# A minibinder against the C-terminal helices of a CBS domain protein

A tyrosine is the only aromatic residue at this site on a CBS domain-containing protein from Eubacteriales. It lies between an acidic loop and a helical face of mostly small or nonpolar residues.

Target sequence: MKLKEIMTPSVVRIHPEETVDVAARMLTHYNIGALPVCDDQGRLVGMITDRDVVIRCVASGHLPEKTHVRDIMTGRVVCGSPEMDTGVAAHLMGREQVRRLPVVEQGRLCGMVSVGDLACIDETNYDAAEALGGICTNLLEK

Starting minibinder, 75 residues: SFPAILRFLLDHVDSPAVREQAVFFVEFLRRVRRRLEERGELAGGRLSNRRYERLFREHARRNPELYRGVEEAIR

A model of the two together, with the target as the first chain:
């Protein structure tokens, strides 16, 4: 299957100039572990995770309300494309240790895919298992 | 169910024990898939979640110590 067939097209996102405390509230409110960071033109410029907030802001002694998302976000973002096969995406998520994969077309965020989404579909359930295996194996090696 | 097993393992991957159980589980699925491919029994190259669950339950029944944590999750 292709990512465009299963992705969530309405993706909650945050601006890089927003503060980390707003990002933390959004992560909690939507019950998600990662937010795509997009500029005014909808271009994906990063991802901010709950781990980023803990490690790079709070544990580093910075105040979340005075820290901008761009200052602590992950700038190198592993992405899929709408035409990417779900098996390829699963291996990518496993190798890069990401549970959520933004789907990008011409630099613009157009959707999101999670390992959980893959697990719920019979056609992609094995892809979900491969992603899980990769995440767990690569965590053990690091 | 199969999705519930995967969701449980994903939600608890920070636990070393759960990570190890997840690796064993994925290795089991790979062996089942390989065996069925060798026997020509993979219709369409895919297995349903129900078939994976059935095969897993039989395997776990024969190897209870390998899957103790996973058995609790799928109850």
């Amino acid at each position: 299957m292709k990512l465009k067939e299963i992705m969530t097209p309405s993706v909650v996102r945050i601006h890089p100039e927003e503060t980390v405390d707003v990002a933390a509230r959004m992560l909690t409110h939507y019950n998600i572990g990662a937010l795509p960071v997009c500029d005014d033109q909808g271009r994906l410029v990063g991802m901010i995770t709950d781990r980023d907030v803990v490690i790079r802001c709070v544990a580093s002694g910075h105040l979340p309300e005075k820290t901008h998302v761009r200052d602590i976000m992950t700038g190198r973002v592993v992405c899929g494309s709408p035409e990417m096969d779900t098996g390829v995406a699963a291996h990518l998520m496993g190798r890069e240790q990401v549970r959520r994969l933004p789907v990008v077309e011409q630099g613009r965020l157009c959707g999101m895919v999670s390992v959980g989404d893959l697990a719920c579909i019979d056609e992609t359930n094995y892809d979900a298992a491969e992603a899980l295996g990769g995440i767990c194996t690569n965590l053990l090696e690091k | 169910s199969f999705p519930a097993i995967l969701r449980f393992l994903l939600d608890h991957v920070d636990s070393p024990a759960v990570r190890e159980q997840a690796v064993f589980f994925v290795e089991f699925l790979r062996r089942v898939r390989r065996r069925l491919e060798e026997r020509g029994e993979l219709a369409g190259g895919r297995l349903s979640n129900r078939r994976y669950e059935r095969l897993f339950r039989e395997h776990a029944r024969r190897n209870p110590e390998l899957y103790r944590g996973v058995e609790e999750a799928i109850r």

All structures and effects here are model predictions, untested by experiment. Each mutant is compared with the parent sequence, meaning the best design up to that point. Mutations are always in the binder.

At the start, binder helix 1 lies against target V115, A119, C120 and L132. Helix 2 runs along the target from Y126 to L139, while the following loop and helix 3 meet target D122, E123 and N125.

## Helix 3 and the middle of helix 2

Let's talk about E20->R/Y52->L. It is predicted to help binding, and becomes the parent sequence. Position 20, in helix 2, has no stable target contact with either side chain. In helix 3, L52 rests against target N125 as the tyrosine did. Binder F2 gains contact with target A119 and binder F25 with target L132, while binder N49 stops packing against N125. A smaller residue at 52 may let the helices settle better, but neither mutation can be credited alone.

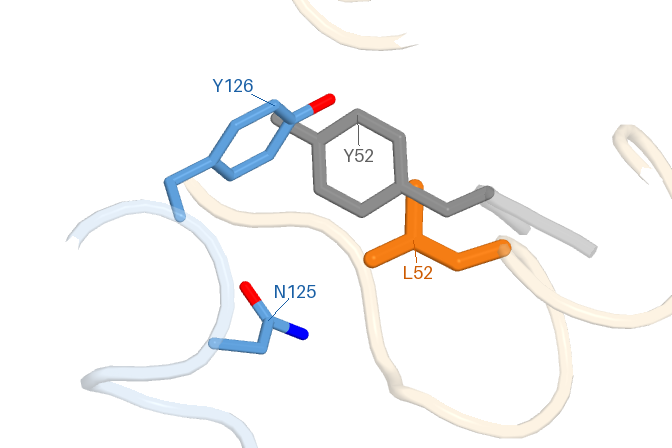
Y52->L beside target N125 and Y126, with the old side chain gray, the new one orange and target residues blue. The close-ups each come from a single predicted structure, whose polar contacts are dashed; the description keeps to bonds found in a majority of the models.

V26->F seems to hurt predicted binding badly. The valine, in helix 2, fits against target A129, L132 and G133, whereas the mutant yields no reliable complex. Alanine and glycine let a neighboring helix come very close, probably too close to leave room for a ring.

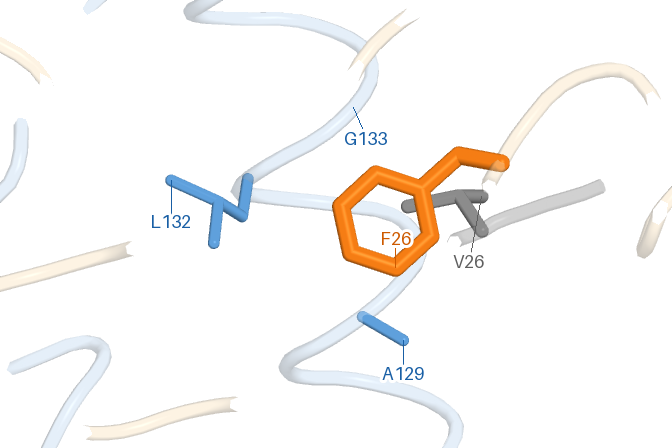
V26->F with target A129, L132 and G133.

I'd call S48->Q/N49->V a heavy loser for predicted binding. Loop residue S48 only grazes target D122 and N125. N49, in helix 3, hydrogen-bonds to target N125 and the A119 backbone, and its own backbone bonds to target D122. The mutant cannot be placed with confidence. Valine has no polar side-chain group to replace the amide, though Q48 may share the blame.

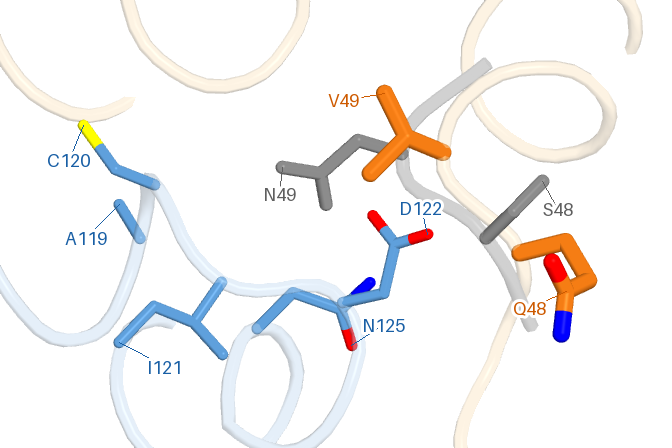
S48->Q/N49->V laid onto the parent pose, with target A119, C120, D122 and N125.

Here's the takeaway for L52->F: predicted binding deteriorates. The leucine's contact with target N125 gives way to a glancing one with target Y126. Helix 1 also changes partners, as binder F2 and P3 leave the target's A119/C120 patch and F2 meets Y126. The ring may disturb how the binder's helices sit together.

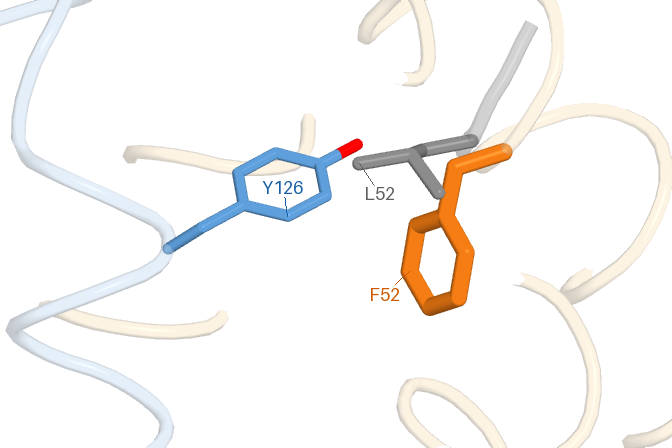
L52->F near target Y126, with the parent binder laid onto the new pose.

Owing to N49->R, the modelled complex weakens sharply, and no dependable pose remains. This time position 49 changes alone. Arginine can donate hydrogen bonds and might seem suited to an acidic loop, but it is probably too long to reproduce asparagine's close bonds to target A119 and N125.

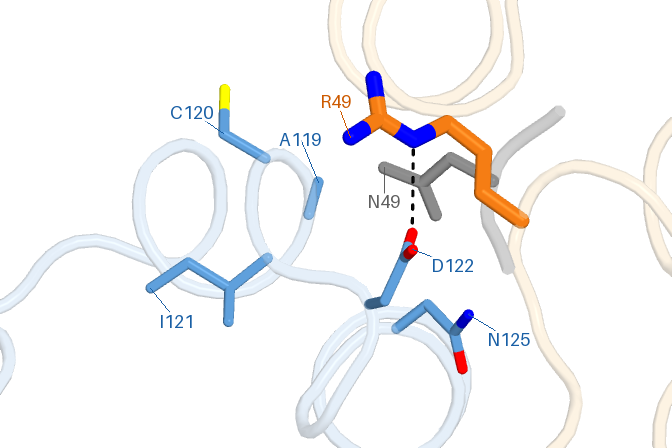
N49->R with target A119, C120, I121, D122 and N125.

## The edges of the interface

According to the structural model, V13->Q leaves binding essentially unaffected. The valine, in the loop after helix 1, lies against target C136 and L139. Glutamine only brushes these, along with R99 and I135. Binder V23 picks up target C136 and T137, which may offset the loss. The mutation is not kept.

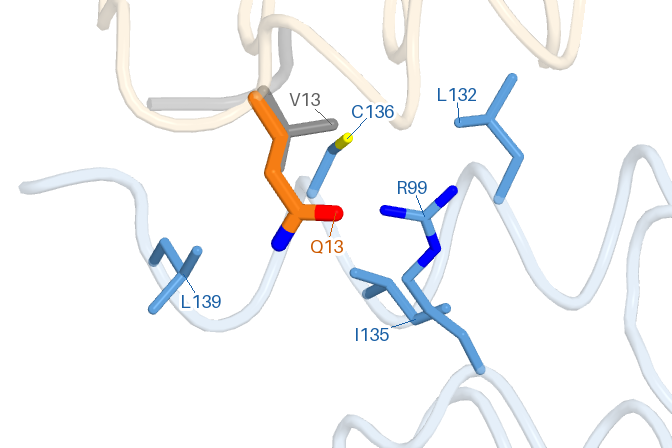
V13->Q with target R99, I135, C136 and L139.

Let's talk about R30->A/N49->K. It is predicted to hurt binding severely, leaving no trustworthy pose. Alanine cannot form the salt bridge that R30, in helix 2, makes with target E130, and lysine is a poor mimic of the N49 amide. Since a long cation at 49 is already damaging alone, this mutant does not reveal what the salt bridge is worth.

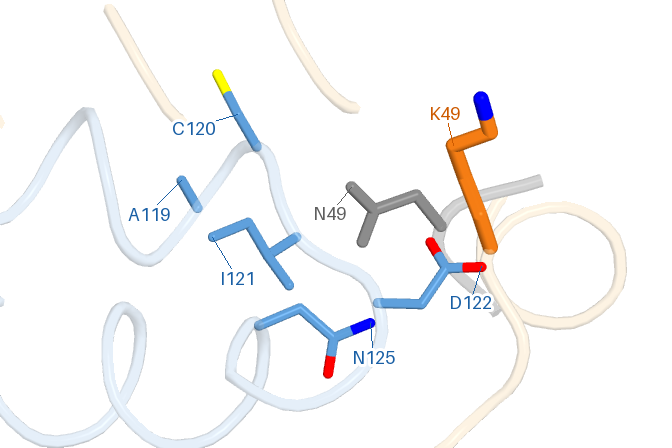
N49->K laid onto the parent pose, with target A119, D122 and N125.

R46->Y seems to help predicted binding, and joins the parent sequence. In the parent, this loop arginine lies against target E123 without forming a salt bridge. Tyrosine covers both D122 and E123, and binder N49 regains its packing against target N125. A broad ring apparently serves this spot better than a flexible positive charge, despite the acidic neighbors.

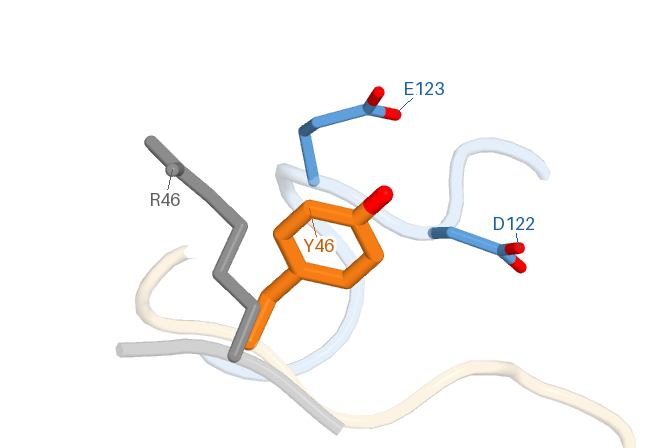
R46->Y with target D122 and E123.

I'd call L29->M neutral for predicted binding, so leucine stays. Methionine reaches from helix 2 to lie against target Y126 and A129, which leucine only skims. However, binder V26 loses target A129 and binder N49 packs less against N125, so contact seems to be traded rather than added.

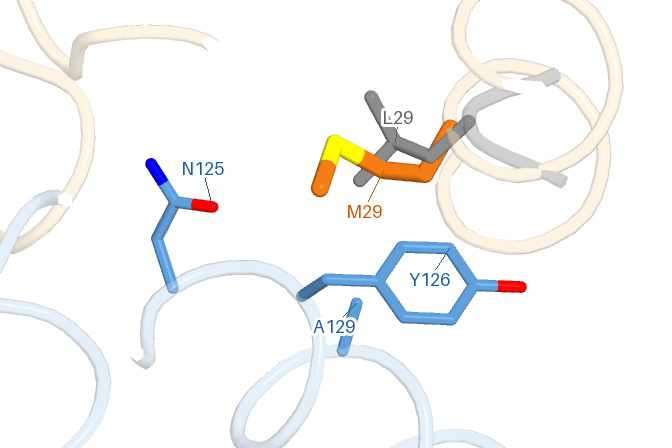
L29->M with target N125, Y126 and A129.

Here's the takeaway for R19->Q: predicted binding holds steady, and the parent sequence is retained. Early in helix 2, R19 lies on target L139 and L140. Glutamine does the same and adds C136. These nonpolar partners probably use the side chain's carbon stem and have little need of its charge.

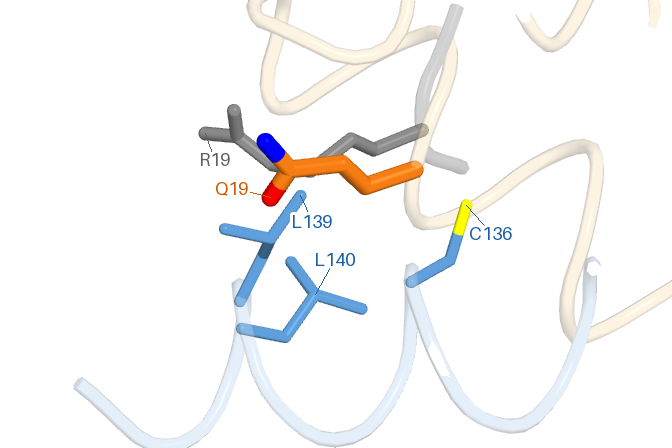
R19->Q with target C136, L139 and L140.

## Around target L132 and Y126

Owing to L10->G/R19->Y, the predicted complex weakens greatly and has no well-defined pose. L10, in helix 1, nestles against target R99, V115 and L132, and its backbone hydrogen-bonds to R99. Glycine removes that side chain and tends to destabilize helices. Tyrosine meanwhile brings a rigid ring to the spot beside target L139 and L140. Losing the leucine is a plausible cause, but the effects cannot be separated.

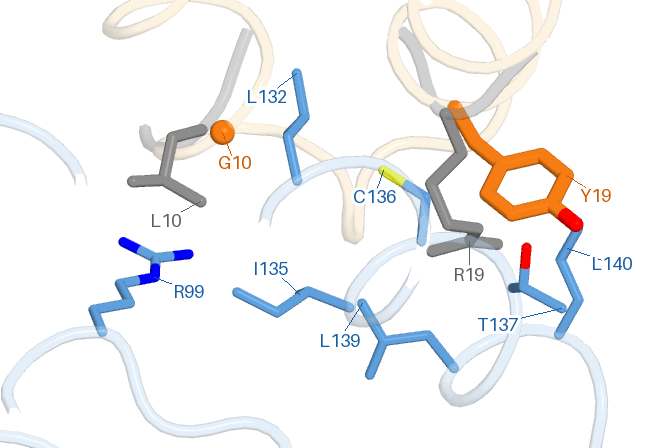
L10->G/R19->Y laid onto the parent pose, with target R99, L132, C136, L139 and L140.

According to the structural model, V26->Y decreases binding greatly. Tyrosine still meets target A129 and G133, but exchanges L132 for E130, and the salt bridge between binder R30 and target E130 disappears. Together with the phenylalanine result, this suggests that aromatic bulk does not fit at 26.

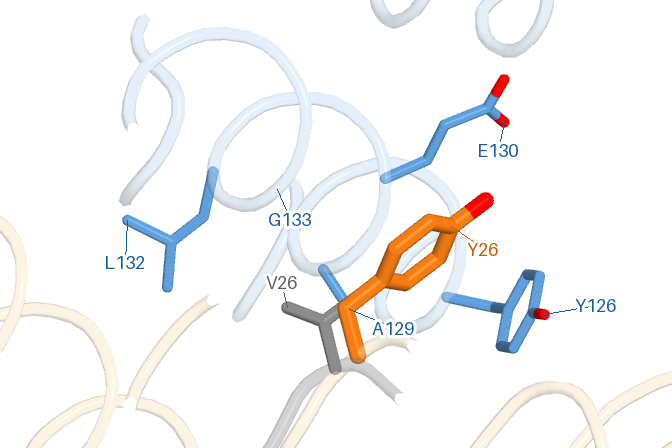
V26->Y with target A129, E130, L132 and G133.

Let's talk about L6->F. It is predicted to help binding, and is carried into the parent sequence. In helix 1, the leucine contacts target A119 and A128. Phenylalanine keeps both and extends to A129 and L132. The gain comes even though binder F2 loses target A119 and N125, and binder N49 stops packing against N125. Here the small alanines seem to line a hollow that a ring fills better than leucine.

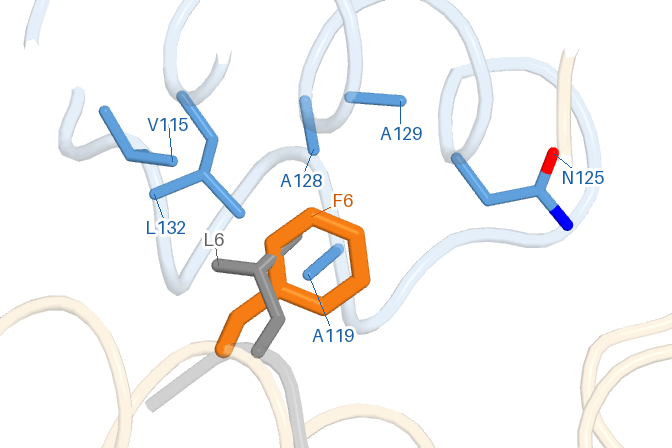
L6->F with target A119, A128, A129 and L132.

L9->D/L52->P seems to hurt predicted binding drastically, with no credible complex left. L9, in helix 1, covers target L132, and L52 by now rests on target Y126. Aspartate would put a charge against a hydrophobic residue, while proline would interrupt the backbone hydrogen bonding of helix 3. Either could be enough.

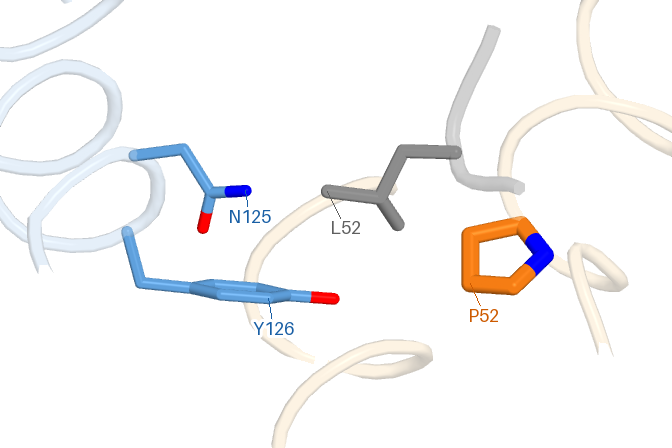
L52->P laid onto the parent pose, with target N125 and Y126.

## Outlying positions and the polar and nonpolar patches

I'd call F24->Y/E71->L neutral for predicted binding, and it is not adopted. Neither position 24 in helix 2 nor position 71 in helix 4 holds a lasting target contact, before or after. Binder P3 loses its contact with target A119 at no evident cost.

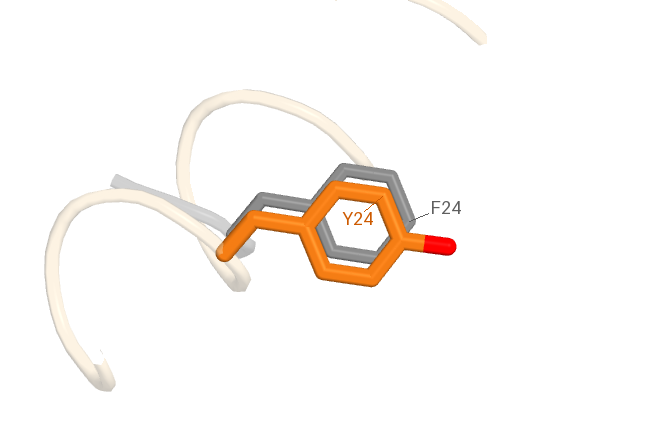
F24->Y, with no target residue close enough to be drawn.

Here's the takeaway for S48->Y: predicted binding deteriorates sharply. Serine lightly touches target D122 and N125, tyrosine skims only D122, and the binder shifts on the target. Such faint contacts do not explain so large a loss. A small residue may be needed to shape the loop leading into N49.

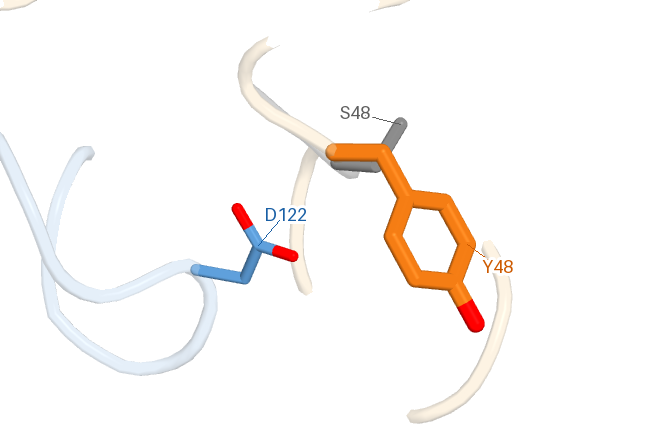
S48->Y near target D122.

With Q21->E/L36->E, the modelled complex stays about as strong as before, and the parent sequence is unchanged. Both helix 2 positions lack persistent target contacts with either side chain, which may be why the added negative charge is tolerated. Binder L52 gains a contact with target N125, to no clear benefit.

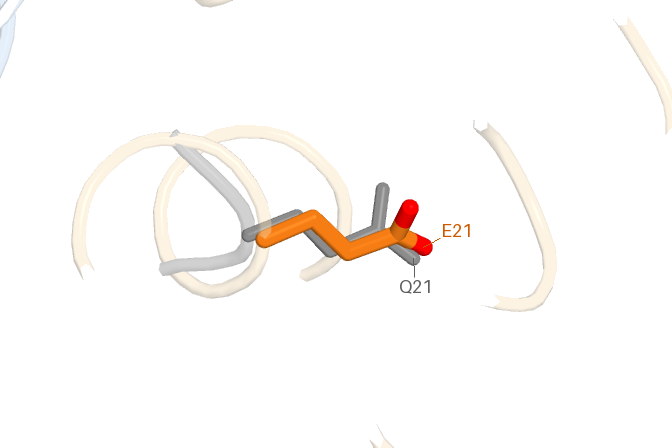
Q21->E, with no target residue near enough to be shown.

According to the structural model, N49->W decreases binding by a wide margin. Tryptophan keeps the hydrogen bonds to the target's A119 backbone and D122, and presses against A119 and N125, but the hydrogen bond to N125 is gone. Binder P3 also loses target A119 and C120, and binder F25 loses target L132. As with the other replacements here, the likely problem is that asparagine's compact polar fit is not reproduced.

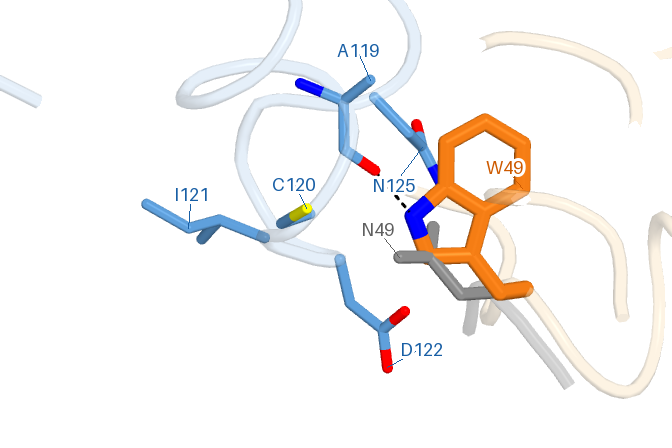
N49->W with target A119, C120, D122 and N125.

Let's talk about L10->K. It is predicted to hurt binding greatly. Lysine keeps contact with target V115 but loses L132 and R99, including the backbone hydrogen bond. Binder P3, A22 and F25 also lose target contacts. A positive charge is probably unwelcome on this nonpolar patch beside an arginine, and both this result and the glycine mutant are consistent with a need for hydrophobic bulk.

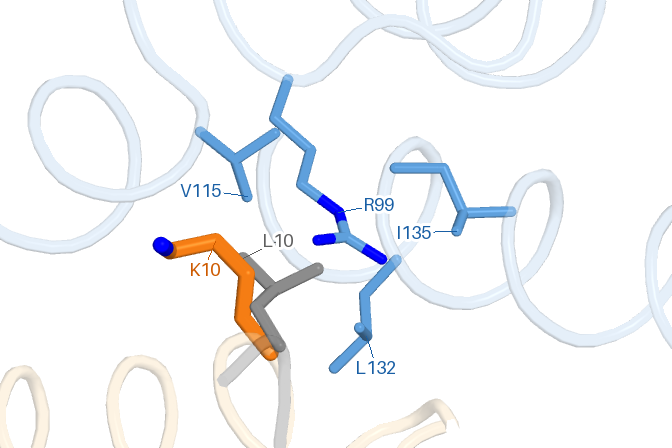
L10->K with target R99, V115, L132 and I135.

## What this target wants from a binder

The best design carries L6->F/E20->R/R46->Y/Y52->L. It is predicted to bind far better than the starting sequence, with a confidently modelled interface.

Final sequence: SFPAIFRFLLDHVDSPAVRRQAVFFVEFLRRVRRRLEERGELAGGYLSNRRLERLFREHARRNPELYRGVEEAIR

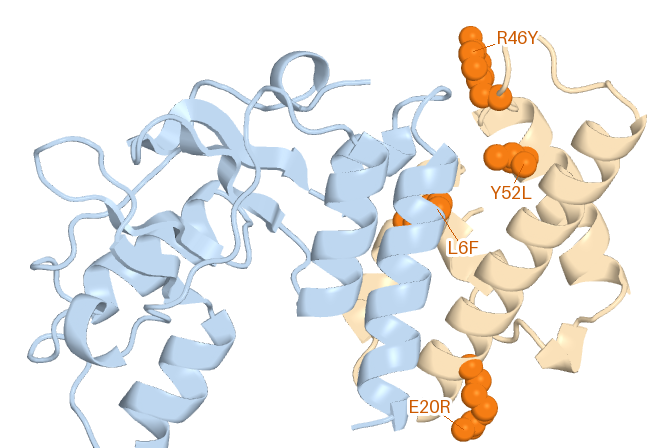
The final complex, with the target pale blue, the binder pale orange and the side chains that differ from the start as orange spheres.

The predictions favor nonpolar side chains of the right size around target L132. Binder position 6 prefers phenylalanine to leucine over target A119, A128 and A129. Position 10 favors leucine against target R99, V115 and L132, while position 26 favors a compact valine facing A129 and G133. Binder L9, A22 and F25 complete the cover of L132.

At the polar end, the predictions favor asparagine at binder position 49, bonded to target A119, D122 and N125, with serine at 48 and tyrosine at 46 over target D122 and E123. Leucine does better than phenylalanine at 52, near target Y126. The salt bridge from binder R30 to target E130 persists, though its value is not isolated. Positions 13, 19 and 29 tolerate the flexible replacements tried.

The changes to avoid, by these predictions, are aromatic rings at 26 or 48, lysine at 10 and any of the tested replacements for N49. Glycine at 10, aspartate at 9 and proline at 52 are also suspect, although each appears only alongside another mutation.